The target was a bacterial cupin domain-containing protein.

Target sequence: MQIRRASTDIVTAEYGGDFRRIYPWAGVATPPWGSALMTIAPGASSSRHNHDEEETFIILAGEGVMNVDDEAQEVKRGDVIYLPRFSHHHLQNTSLTTALEFLTIWWGAPEAA

Starting binder sequence: GRRRILRMIAQLKRAMKREMQRMIQAFVQQAAADGDESKGQQVALEFLGEMYAVYQEYNRKINYLKSLL

Modelled complex:
């Protein structure tokens, strides 16, 4: 049995927020996808970037503005955002009082053939 | 033959991706209906466990088929 306890788990300041990566993790067979829980502080924004993975954000708490390439849309708890490979994206927390929390799941480039 | 086995592996990988997409959709619909934000991370972690279990089942089948090549 391998356990990651919330009270002692590693949270890093990455991508403009508190990033708690769940998969991959050492000692556990790696699925073809990765995942993290992310928290963006009131008034903060995630860092704008792109990558070669497809990704989905699932908003767990709070509200904000999701920016993808040249589009921007309001998002709130329950919304799912699909991010194509190489899309330039960042998420703004538009609340001055509440954190924006989301689950992210990403998966790598399609296998050749 | 080998071509059939390779097609079966490709079909399993596509089926796994489709099932993961369905699971994500179902999770979002259930979380939105629940209305309790205080448990959002706990239920998300439980959901990731379910996703990992699905990966393990498909991976077992894929590895068996690969052993026949």

All structures and binding outcomes described here were predicted by computer, not measured.

The first step made the change A44L in the template, meaning the best design so far, initially the starting binder. A44, in the binder's second helix, lay against target L60 and L103. By prediction, A44L probably left the binder holding the target far less tightly. No reliable bound arrangement emerged, perhaps because leucine needed more room than this site offered.

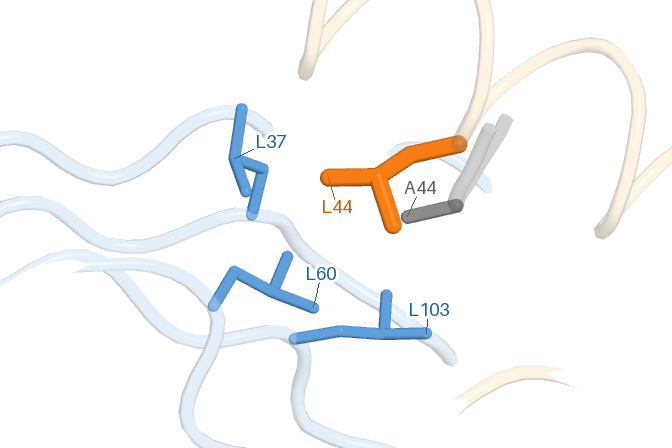
A44L is shown with the old side chain in gray, the new one in orange, and target L37, L60 and L103 in blue. Only one of the repeated predictions is pictured each time, with dashes for its possible hydrogen bonds; the text counts only contacts that most of the models share.

Q41R replaced a second-helix glutamine that touched target L37 and hydrogen-bonded to target E101. This variant was predicted to bind far more loosely than the template, and its placement was uncertain. Although arginine can pair with glutamate, its length may have been a poor fit here.

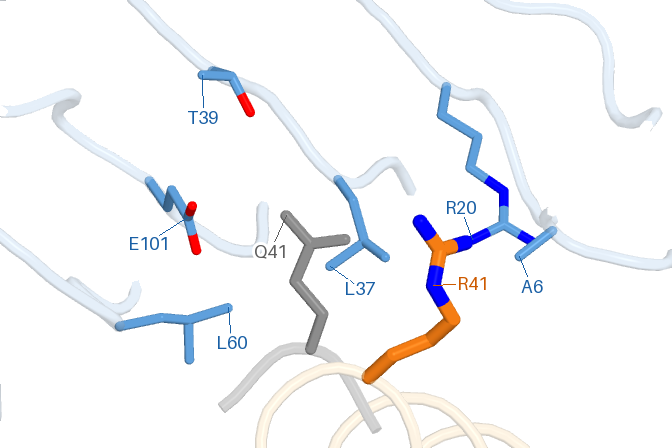
Q41R is overlaid on the template's pose, near target R20, L37, T39 and E101.

M20L+I24V altered two first-helix residues, which rested on target W33 and I105 respectively. Our model estimated that the pair greatly diminished binding, and it gave no dependable complex. Both replacements shortened the reach of a hydrophobic side chain, but their effects could not be separated.

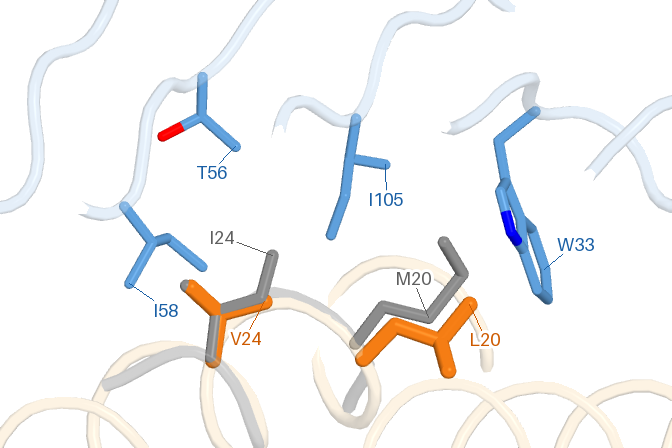
M20L+I24V is shown with target W33, T56, I58 and I105.

D36H changed an aspartate in the binder's connecting loop that only grazed target R77. The modelled binder probably held the target far less tightly, and its position was unresolved. Losing a negative charge near arginine may have mattered, though so faint a contact hardly explained the size of the effect.

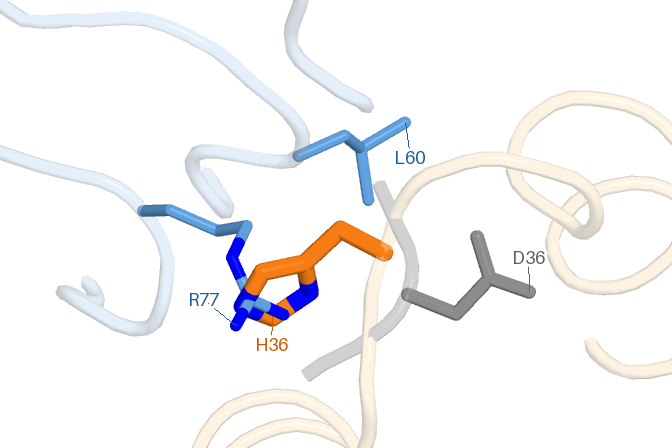
D36H is overlaid on the template's pose, beside target L60 and R77.

K13Q exchanged a first-helix lysine that formed a salt bridge with target E111. The prediction was for looser binding than the template's, with no trustworthy geometry. Neutral glutamine presumably could not replace the attraction between opposite charges.

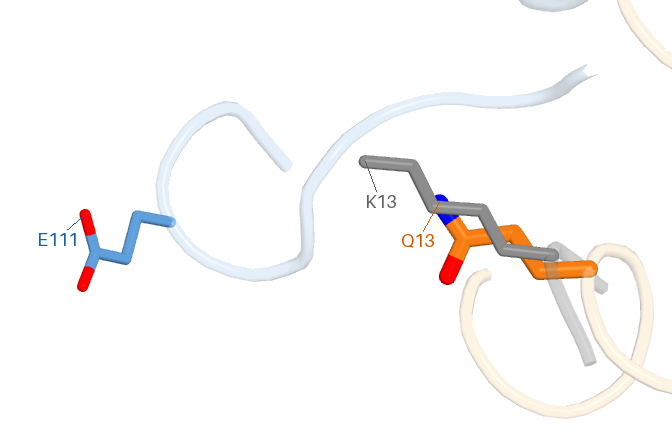
K13Q is shown with target E111.

Y55M replaced a second-helix tyrosine that lay along target T30, P31 and P32 and hydrogen-bonded to the T30 backbone. Our model estimated a large loss of binding and could not settle on an arrangement. Aromatic rings stack well on prolines, and flexible methionine probably lacked the necessary flat face.

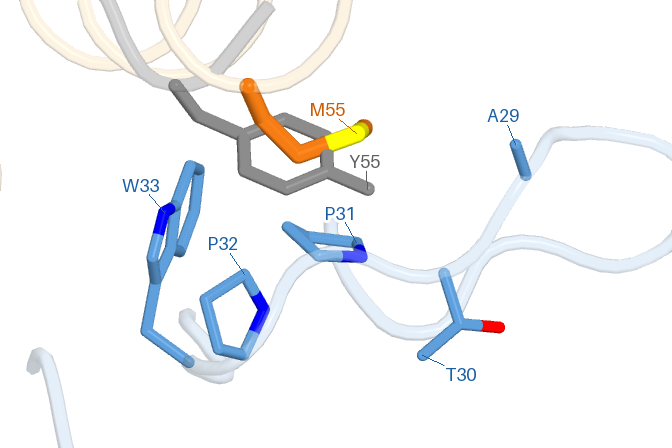
Y55M appears beside the target loop from A29 to W33.

A31L, made in the still unaltered starting binder, changed a first-helix alanine that had a backbone hydrogen bond with target R77. In the prediction, it probably left the binder gripping far more tightly, and it entered the template. L31 kept the bond and added packing against target L60, suggesting that it covered hydrophobic surface beyond alanine's reach. Elsewhere, binder F47 met target L103, while binder Q41 lost its hydrogen bond to target E101.

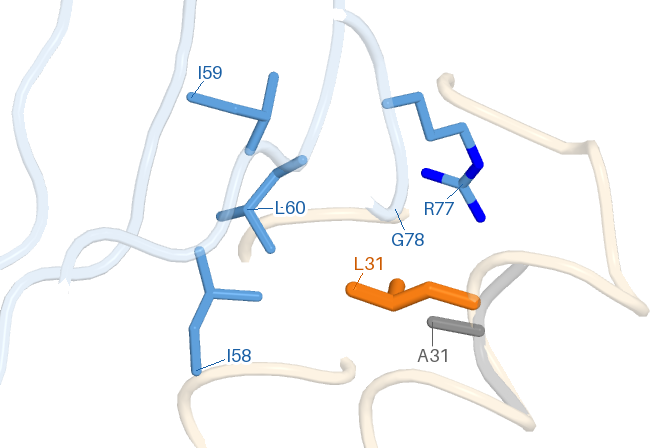
A31L is shown among target I58, I59, L60, R77 and G78.

The next step, A44L+Y55H, altered the alanine facing target L60 and L103 and the tyrosine along target T30 to P32. Binding was computed to be far looser than the template's, without a credible bound structure. A44L had already been damaging alone, so little could be inferred about the histidine.

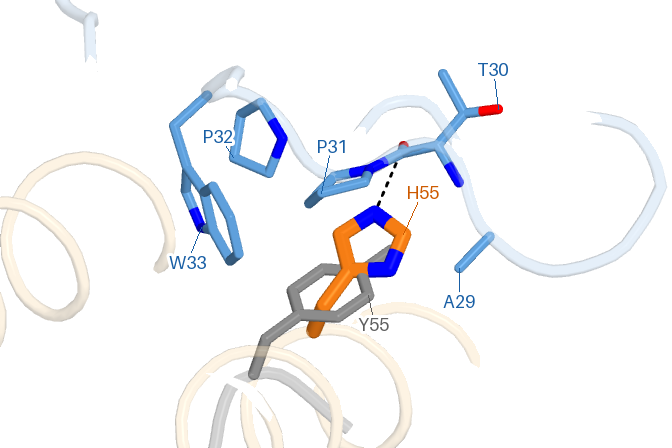
Y55H, one change of the pair, appears beside target A29 to W33.

D36E lengthened the loop aspartate at the fringe of target R77. Our model estimated that binding was essentially unchanged, and the template kept D36. E36 made a backbone hydrogen bond with target R77, which binder L31 now also packed against. The tolerance of glutamate was consistent with a preference for negative charge here.

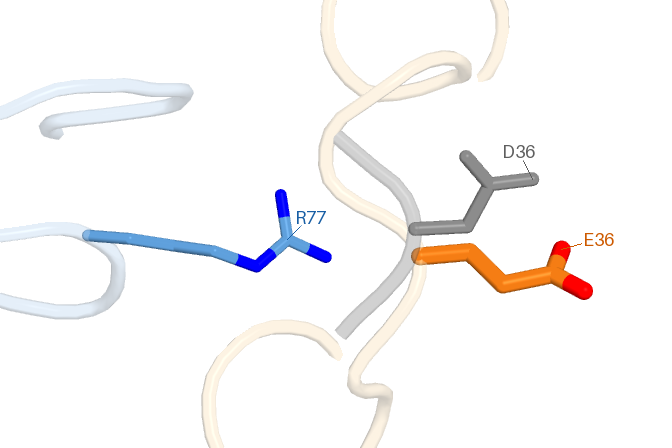
D36E is shown with target R77.

L31Q+F47Y changed the leucine that contacted target L60 and R77, together with the second-helix phenylalanine on target L103. As modelled, the pair probably left the binder far less tightly attached, with no clear placement. Either change could have pushed a polar group into hydrophobic packing, and neither was tested alone.

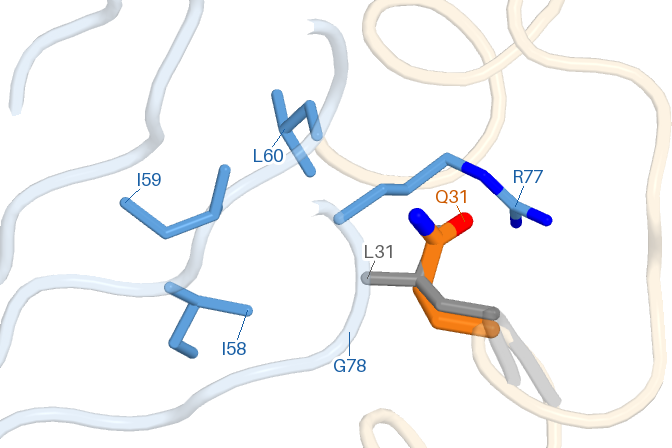
L31Q, one change of the pair, is shown with target I58, L60, R77 and G78.

L31W put tryptophan in place of the same leucine, beside target L60 and R77. Predicted binding was on par with the template, which retained leucine. W31 leaned on both residues and hydrogen-bonded to the L60 backbone, while binder E37 gained a salt bridge with target R77. The site apparently accepted a larger hydrophobic group without rewarding the extra contacts.

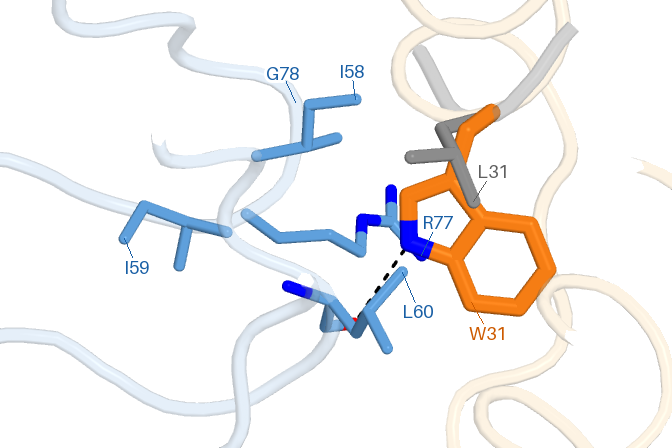
L31W is shown among target I58, I59, L60, R77 and G78.

A44T introduced threonine at the alanine against target L60 and L103. Our model estimated that it sharply reduced binding, and no reliable complex resulted. With both threonine and leucine disfavored, lack of space was the simplest explanation.

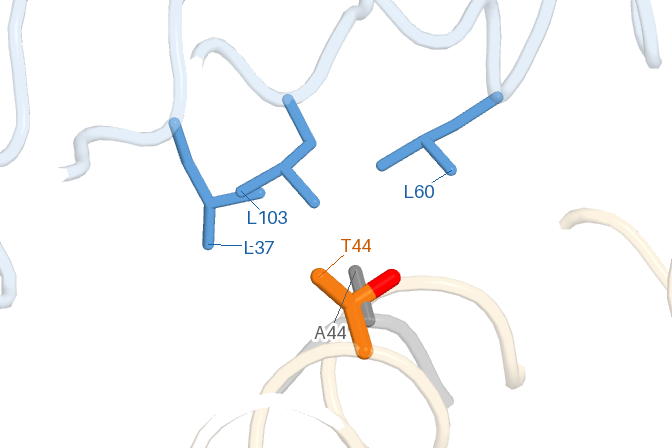
A44T is shown with target L37, L60 and L103.

D36W placed a bulky ring at the loop position that skimmed target R77. The computed binder probably held on less tightly. W36 found no lasting partner, and packing was lost between binder E37 and target A61, binder Q41 and target E101, and binder F47 and target L103. As with histidine, removal of the acidic group may have contributed.

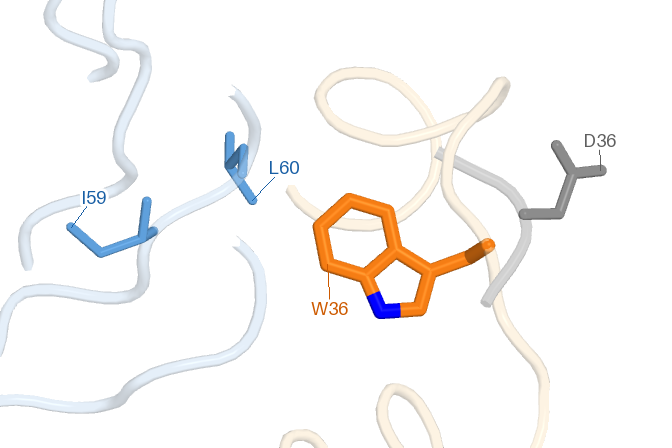
D36W is shown near target I59 and L60, with the earlier binder overlaid on the new pose.

E37G+M51E changed a loop glutamate touching target A61 and R77 and a second-helix methionine touching target W33 and I105. The variant was predicted to be a far looser binder than the template. G37 made only glancing contacts, E51 kept W33 but lost I105, and binder I24 and V28 also lost packing. A charge on hydrophobic surface, a floppier loop, or both could have been responsible.

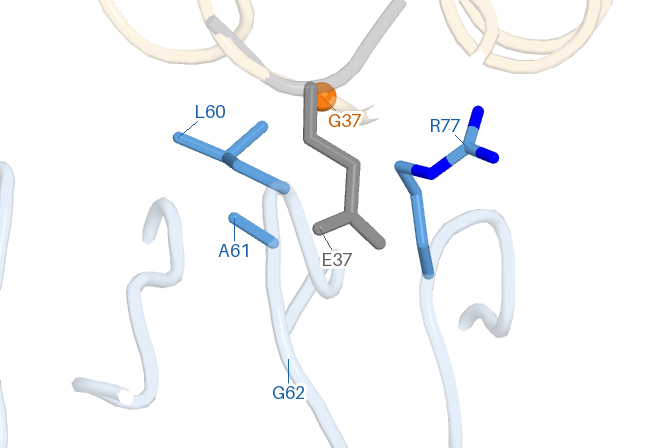
E37G, one change of the pair, appears with target L60, A61, G62 and R77.

E37H+Y52L altered that same glutamate and a second-helix tyrosine, which contacted target Y23, V28, A29 and P31 and hydrogen-bonded to the A29 backbone. Our model estimated no appreciable difference in binding, and neither change was kept. H37 hydrogen-bonded to target R77, while L52 lacked tyrosine's bond but nestled against target Y23, A29, P31 and W33. Both changes may have been tolerated, or one may have offset the other.

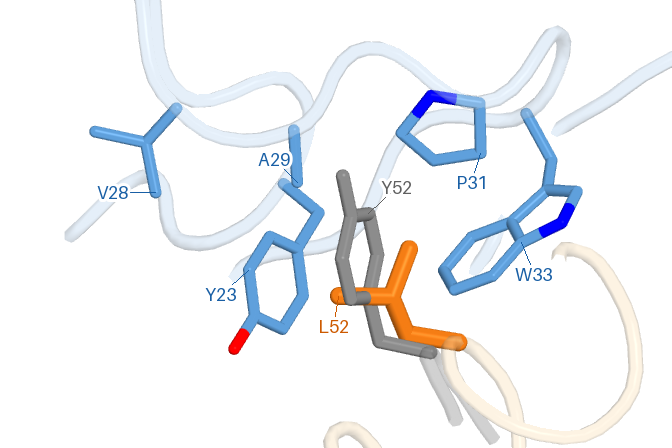
Y52L, one change of the pair, is shown with target Y23, V28, A29, P31 and W33.

M16H+Q29R changed two first-helix residues: the methionine brushed target P32, and the glutamine had no persistent target contact. By prediction, the pair probably tightened binding, and both joined the template. H16 settled against target P32 and binder I24 reached target I58, whereas R29 still had no steady partner. Ring packing on proline was a plausible cause, but the step did not isolate it.

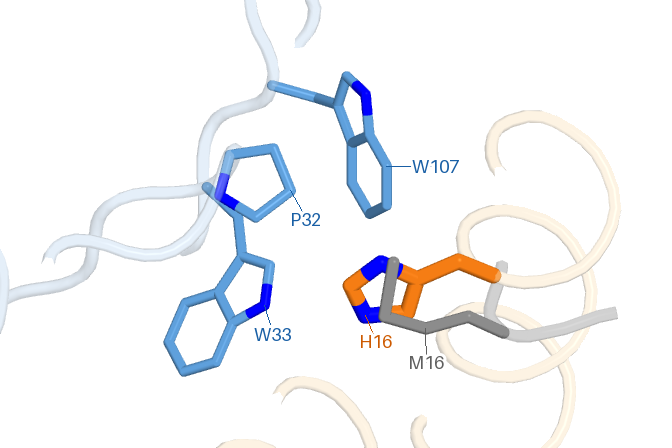
M16H, one change of the pair, appears with target P32, W33 and W107.

Y55F removed the hydroxyl from the tyrosine that bonded to the target T30 backbone and covered P31 and P32. Binding was expected to match the template's, so tyrosine stayed. F55 lost the hydrogen bond but spread across target A29 to P32. Set beside Y55M, this suggested that the ring mattered more than the hydroxyl.

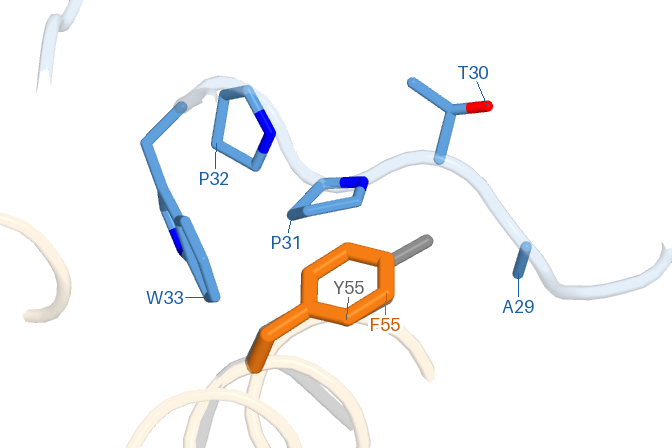
Y55F appears beside the target loop from A29 to W33.

V28G removed the side chain of a valine in the binder's first helix that sat against target I58 and V80. Our model estimated that this boosted binding, and it was carried forward. G28 only brushed target G78 and V80, but binder I24 and Q25 gained packing on V80, and binder L31 on target R77. Removing bulk may have let the helix sit closer, outweighing glycine's usual cost to helix stability.

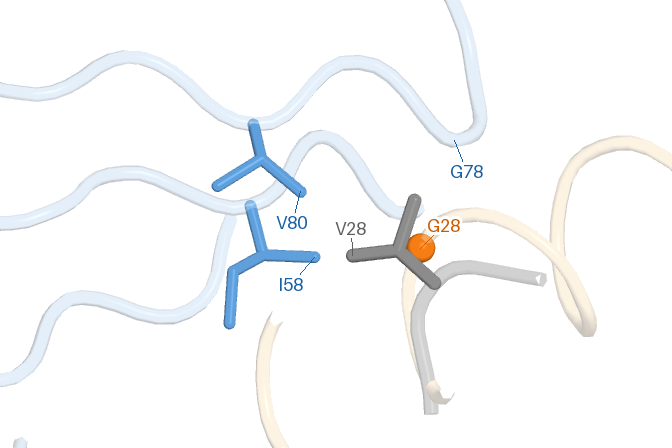
V28G in the binder is shown with target I58, G78 and V80.

The best design of the series carried M16H+V28G+Q29R+A31L. Its interface was modelled with confidence, and it was predicted to bind far more tightly than the starting binder.

Final binder sequence: GRRRILRMIAQLKRAHKREMQRMIQAFGRQLAADGDESKGQQVALEFLGEMYAVYQEYNRKINYLKSLL

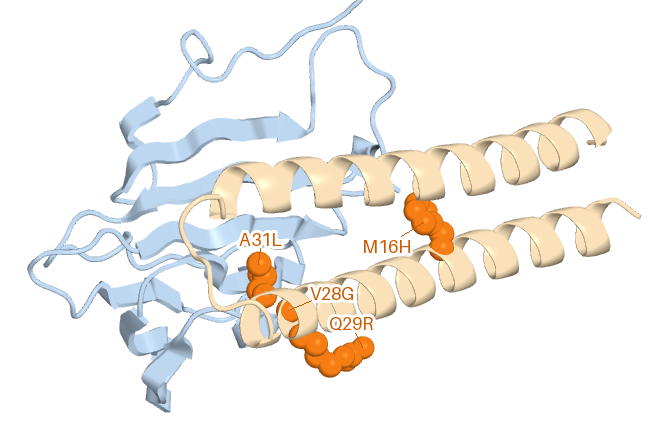
The final complex is shown with the target in pale blue, the binder in pale orange, and side chains differing from the start as orange spheres.

Overall, the predictions favored hydrophobic side chains covering the target's strands and adjoining loop. Binder M20, I24, F27, L45, F47, L48 and M51 supplied this surface, against target residues including I22, W33, I58, L103 and I105. Size preferences were local: leucine or tryptophan outperformed alanine at binder position 31, whereas position 44 favored alanine and position 28 glycine. Near target P31 and P32, binder position 55 favored tyrosine or phenylalanine, and H16 was beneficial at least in combination with R29.

Among the binder's polar positions, the predictions favored an acidic residue at 36 near target R77, glutamine over arginine at 41, and lysine over glutamine at 13, although that lysine's salt bridge was not among the final contacts. They argued against enlarging position 44 or removing the ring at 55 and, less certainly because the changes were paired, against shortening 20 and 24 or adding polarity at 31, 47 and 51. Extra hydrogen bonds alone were no assurance of tighter predicted binding.